Substitutions in a nanobody against molybdopterin synthase catalytic subunit 2

The target is molybdopterin synthase catalytic subunit 2 from Actinomycetes.

Target sequence: MTLVLRAAVTDQPISLADHEELVSHESAGAIVGFVGTIRNHDGGRQVTRLEYSAHPTAAQVLAEVVAEVAEQSSGVRAVAASHRIGVLQIGEAALVAAVAADHRRAAFATCAQLVDTIKERLPVWKHQFFDDGSDEWVGSA

Starting nanobody, numbered sequentially along the chain: QVQLVESGGGLVQAGGSLRLSCAASGSTSSIFYRGWYRQAPGKQRELVAAIYRGVLIYYADSVKGRFTLSRDNAKNTVYLQMNSLKPEDTAVYYCNVIARRKYWGQGTQVTVSS

All structures and outcomes here are computational predictions that have not been tested experimentally.

The first round puts tryptophan in place of the nanobody's Ala50, in CDR2, and the variant underperforms in silico. Alanine only grazes the target's His55, and with tryptophan no reliable binding pose emerges. There may be too little room for an indole. The starting design remains the current lead.

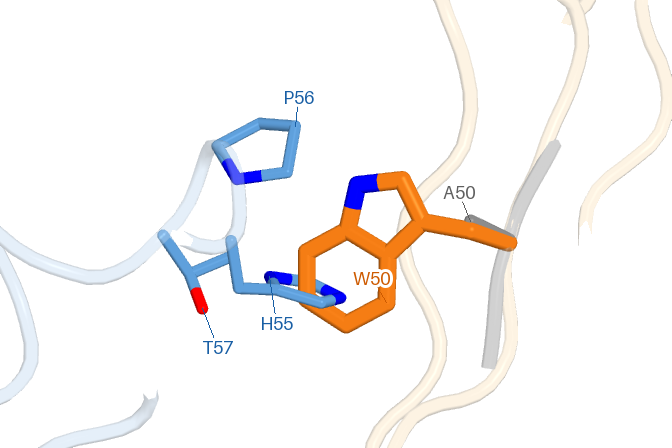
Tryptophan in place of Ala50, overlaid on the earlier pose near target His55, Pro56 and Thr57, with the old side chain gray, the new one orange and target residues blue. Each close-up shows one of several predicted models, with close polar atoms joined by dashes; the text counts only contacts that most of the models share.

With valine in place of Tyr52, also in CDR2, the modelled interaction is essentially unchanged. Tyrosine lies against the target's His55, Pro123 and Trp125 and hydrogen-bonds to the backbone of Val124 and Gly139. Valine keeps only Pro123 and Trp125, but new bonds from the nanobody's Arg53 to the target backbone at Leu122 and Val124 may compensate. Tyrosine stays.

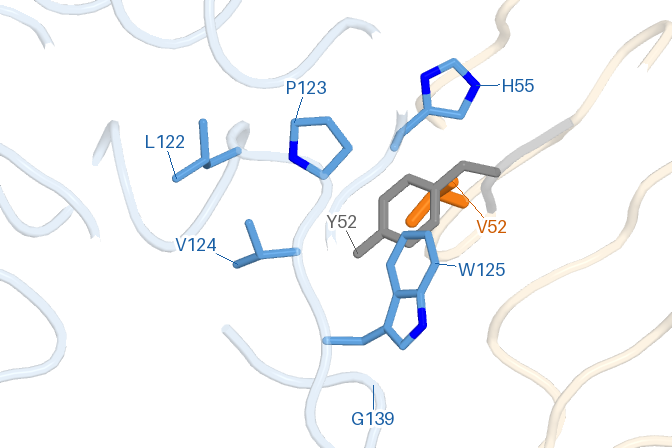
Valine in place of Tyr52, with target His55, Pro123, Val124 and Trp125.

Asparagine in place of Leu56, in CDR2, outperforms the current lead in silico. Like leucine, it rests against the target's His55 and Pro123, and it adds a backbone hydrogen bond with His55. The nanobody's Ala50 gains one there too, while its Tyr52 and Arg53 now bond to the backbone of target Ser140. A smaller, polar side chain may let CDR2 settle into better hydrogen-bonding geometry. Asn56 is carried forward.

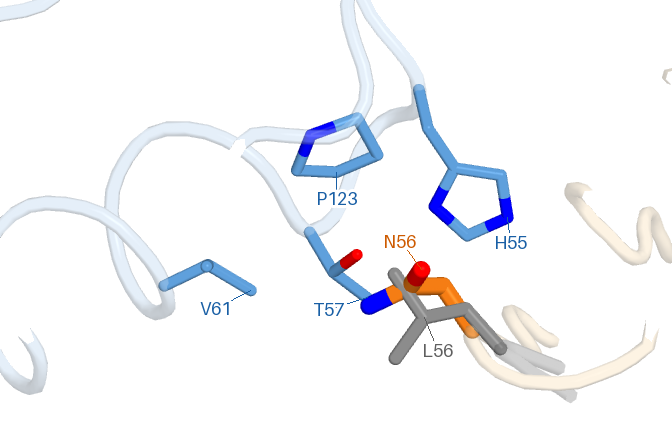
Asparagine in place of Leu56, near target His55 and Pro123.

Next come glycine in place of Ile57 in CDR2 and glutamine in place of Arg100 in CDR3, and the modelled interaction gets much weaker. Isoleucine's light touch on the target's His55 and Thr57 disappears, and the neighbouring Asn56 lets go of His55. Glutamine keeps the backbone bond to target Trp137 but gives up arginine's salt bridge with Glu136. Either substitution could be responsible, and neither is kept.

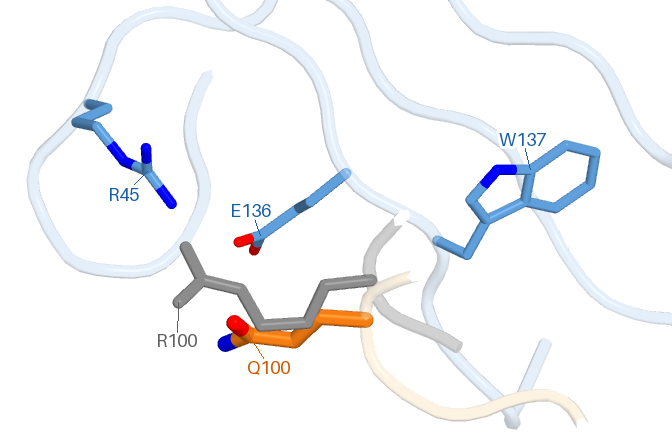
Glutamine in place of Arg100, with target Arg45, Glu136 and Trp137.

Asparagine in place of Arg53, in CDR2, underperforms by a wide margin in silico. Arginine bonds to the backbone of target Ser140, whereas asparagine bonds to Leu122, Trp125 and Ser140 in a shifted pose. That shift costs the nanobody's Ala50 and Tyr52 their hold on target His55, which probably outweighs the new bonds. Arg53 stays.

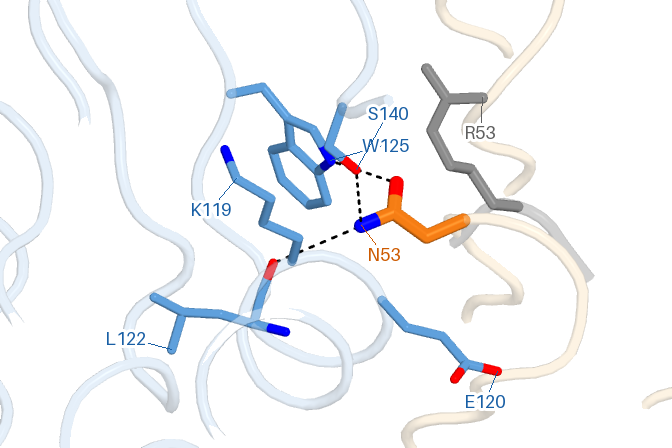
Asparagine in place of Arg53, with the old binder overlaid on the new pose near target Leu122, Trp125 and Ser140.

Phenylalanine in place of Tyr52 leaves the modelled interaction about where it was. The hydrogen bonds to the backbone of target Val124 and Ser140 go, but the ring still covers His55, Pro123 and Trp125 and now packs against Val124. The hydroxyl appears dispensable. The current lead is unchanged.

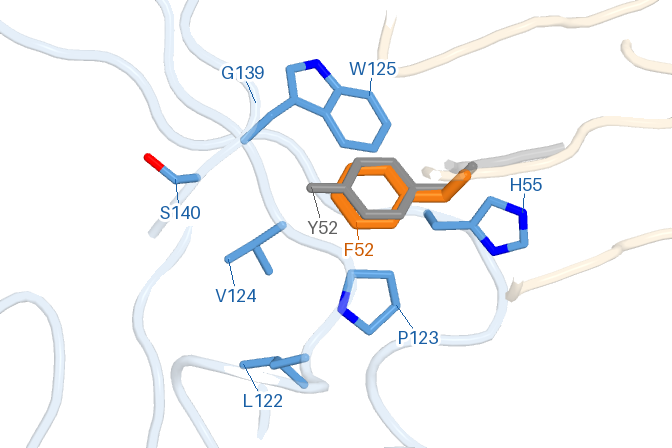
Phenylalanine in place of Tyr52, among target His55, Pro123, Val124 and Trp125.

With asparagine in place of Tyr52, the modelled interaction weakens sharply. The nanobody can no longer be placed with confidence, so there are no new contacts to read. Since valine and phenylalanine are both tolerated, the likely problem is a small polar amide facing the nonpolar surfaces of target Pro123 and Trp125. It is discarded.

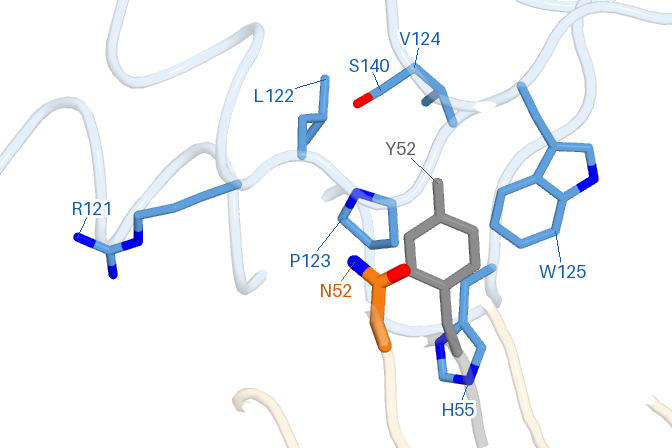
Asparagine in place of Tyr52, near target His55, Pro123 and Trp125.

The next round combines phenylalanine in place of Tyr52 with phenylalanine in place of Arg101 in CDR3, and the modelled interaction gets stronger. Phe52 packs as it did on its own, when it made no difference, which points to position 101 or to the pairing. Yet Phe101 trades a salt bridge with target Asp135 for only glancing contact with Asp135 and Trp137. The nanobody's Arg100 does gain packing against target Glu136, but the contacts do not fully explain the result. Both substitutions join the current lead.

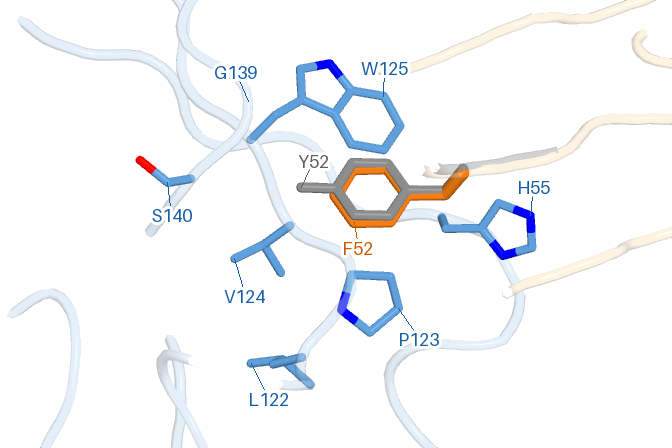
Phenylalanine in place of Tyr52 in the double variant, with target His55, Pro123, Val124 and Trp125.

Glycine in place of Phe52, together with tyrosine in place of Arg100, underperforms badly in silico. No dependable pose is found. Glycine removes the ring that covers target Pro123 and Trp125, and tyrosine cannot form a salt bridge with Glu136. Their effects cannot be separated, and both are dropped.

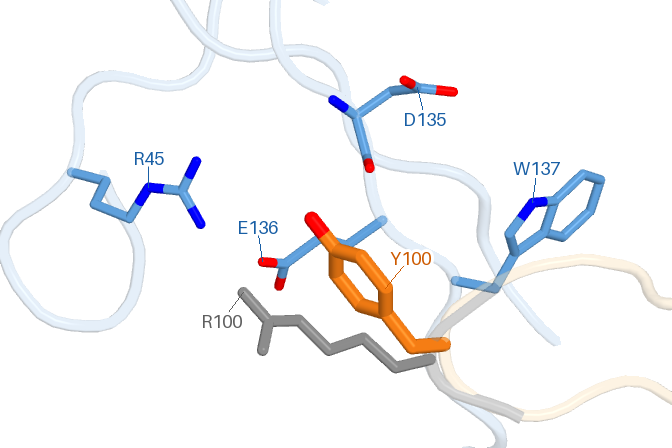
Tyrosine in place of Arg100, overlaid on the earlier pose near target Arg45, Asp135, Glu136 and Trp137.

When tryptophan goes in place of Phe32, in CDR1, the modelled interaction gets weaker. Both rings meet the target's Trp125, Trp137, Val138 and Gly139, but the nanobody's Ile98 loses contact with Trp125. The larger ring may disturb the packing nearby without reaching anything new. Phe32 stays.

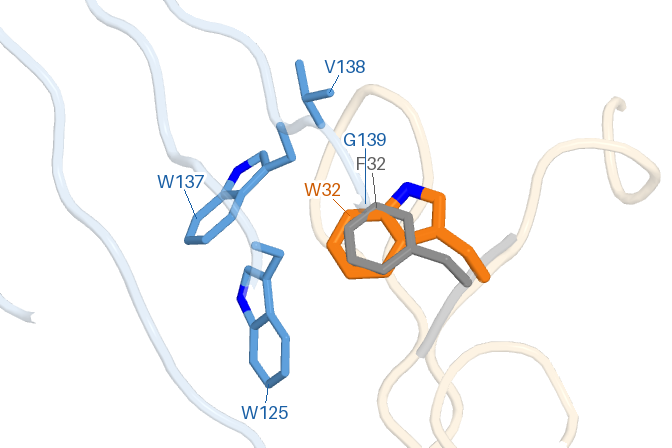
Tryptophan in place of Phe32, with target Trp125, Trp137, Val138 and Gly139.

Tryptophan in place of Phe52 underperforms in silico. It keeps the target's His55, Pro123 and Trp125 but exchanges Val124 for Leu122. The indole seems to sit differently, suggesting a limit on useful bulk here. Phe52 is retained.

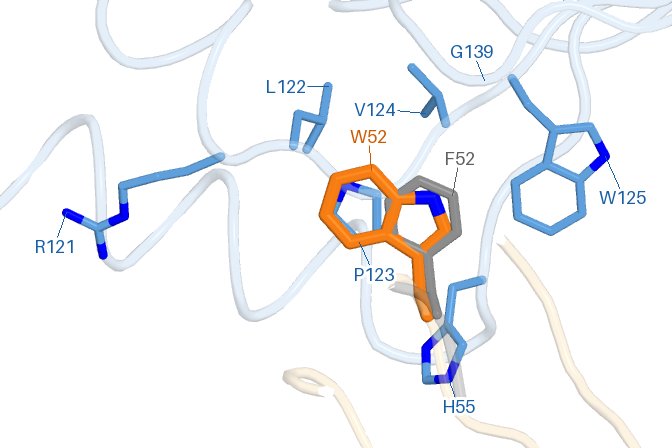
Tryptophan in place of Phe52, with target His55, Leu122, Pro123, Val124 and Trp125.

Leucine in place of Asn56 and glutamate in place of Lys102, in CDR3, together make the modelled interaction far weaker. Leucine makes no lasting contact where asparagine held target His55 and Pro123, and the nanobody's Ala50 and Phe52 also lose His55. Glutamate only brushes target Trp137, against which lysine packed, and brings negative charge toward an acidic stretch. The reversal at 56 probably contributes, but the shares are unknown. Neither is kept.

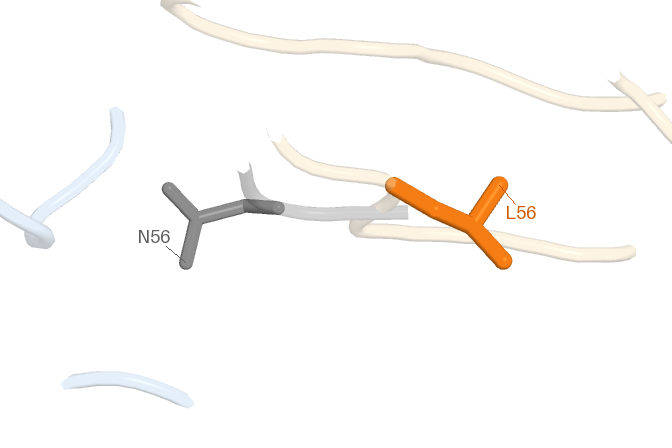
Leucine in place of Asn56, with the old binder overlaid on the new pose and no target residue near enough to draw.

With glycine in place of Tyr58, in CDR2, the design outperforms the current lead in silico. Tyrosine packs against target Pro56, while glycine makes a backbone hydrogen bond with His55. Removing the ring plausibly lets the main chain approach more closely, as Asn56 may have done nearby. Gly58 is carried forward.

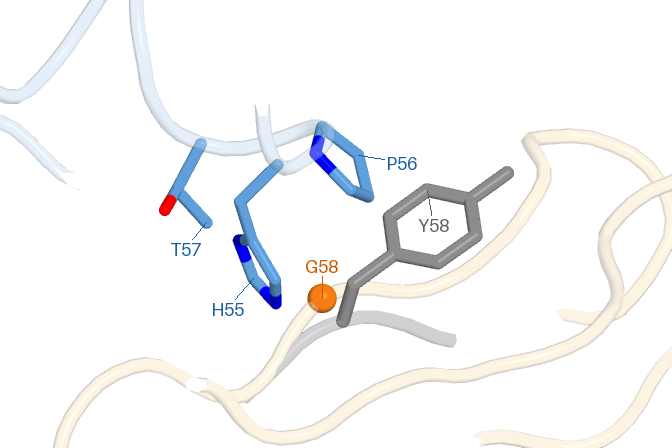
Glycine in place of Tyr58, beside target His55, Pro56 and Thr57.

The modelled interaction gets weaker with tyrosine in place of Phe32 and lysine in place of Arg53. Tyrosine gains a bond to the backbone of target Val138 but loses Trp137. Lysine keeps the bond that arginine now makes to the backbone of target Gly139, but loses its packing against Ser140. Either loss could matter, and the current lead stands.

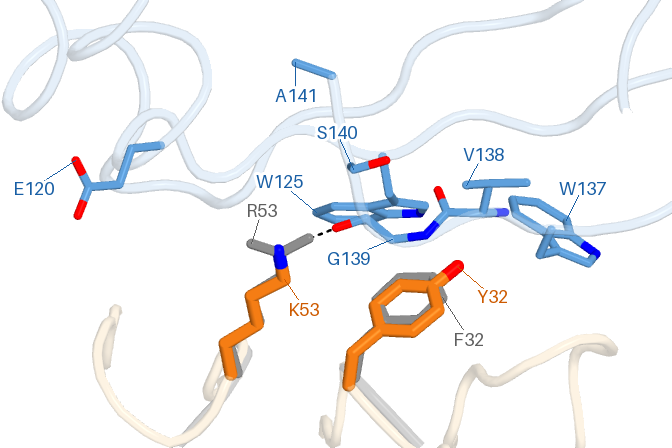
Tyrosine in place of Phe32 and lysine in place of Arg53, with target Trp125, Trp137, Val138, Gly139 and Ser140.

Phenylalanine in place of Tyr33 in CDR1, with tyrosine in place of Gly58, underperforms heavily in silico. Either ring at 33 lies against target Trp125, while Tyr58 regains Pro56 and forfeits the backbone bond to His55. Undoing the earlier gain probably explains part of the drop, though the missing hydroxyl at 33 may also count. Both are set aside.

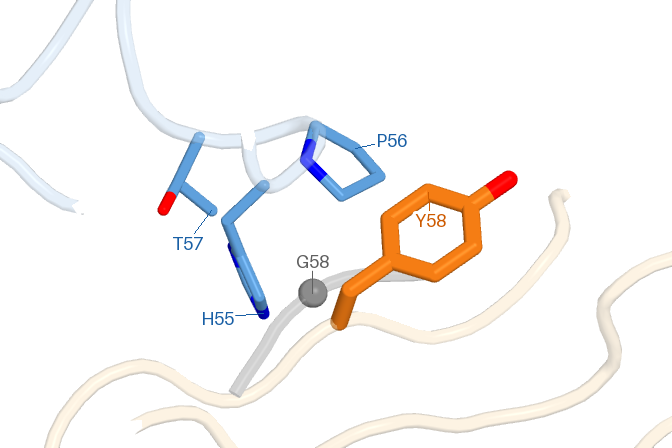
Tyrosine in place of Gly58, beside target His55, Pro56 and Thr57.

Methionine in place of Tyr33 and serine in place of Phe52 leave the modelled interaction much weaker. The pose becomes too uncertain to interpret. Both substitutions remove a ring from target Trp125, and serine recalls the polar asparagine at 52, but neither is tested alone. They are not adopted.

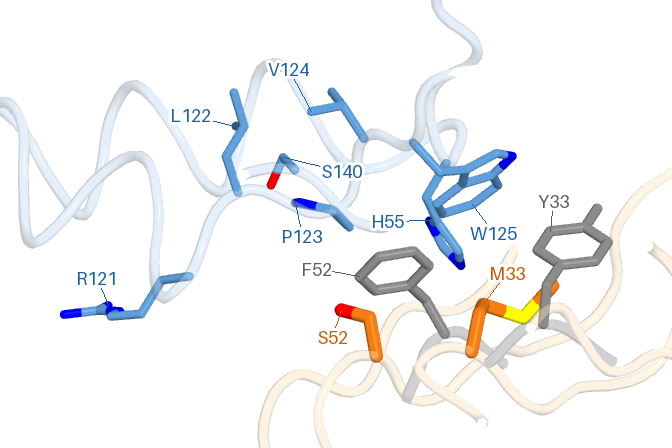
Serine in place of Phe52 and methionine in place of Tyr33, near target His55, Pro123 and Trp125.

The best design overall carries Phe52, Asn56, Gly58 and Phe101. It far outperforms the starting nanobody in silico, and its interface is predicted with confidence.

Final sequence: QVQLVESGGGLVQAGGSLRLSCAASGSTSSIFYRGWYRQAPGKQRELVAAIFRGVNIGYADSVKGRFTLSRDNAKNTVYLQMNSLKPEDTAVYYCNVIARFKYWGQGTQVTVSS

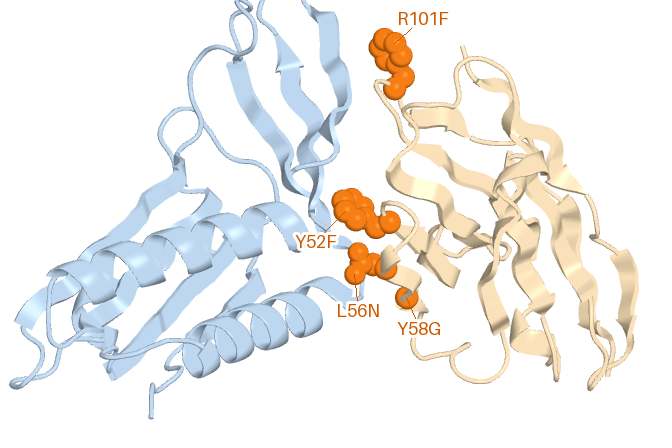
The final complex, with the target pale blue, the nanobody pale orange and side chains that differ from the start as orange spheres.

The predictions favor a binder that covers the target's Pro123, Trp125 and Trp137 with nonpolar side chains and brings its own backbone up to His55. On the nanobody, position 52 suits a hydrophobic residue: phenylalanine, tyrosine and valine all serve, tryptophan does less well, and asparagine does far worse. Phenylalanine is preferred to tryptophan at 32, with Tyr33 and Ile98 completing the packing around target Trp125. Facing target His55, the favored residues are compact: Ala50, Asn56 and Gly58 all make backbone hydrogen bonds there.

The predictions also favor keeping the nanobody's Arg53 beside target Gly139 and Ser140, and its Arg100 and Lys102 along target Glu136 and Trp137, although those CDR3 residues are only changed alongside others. Position 101 accepts phenylalanine and appears not to need its salt bridge. They argue against large rings at 50 and 58, small polar residues at 52, and new hydrogen bonds that come at the cost of CDR2's hold on target His55.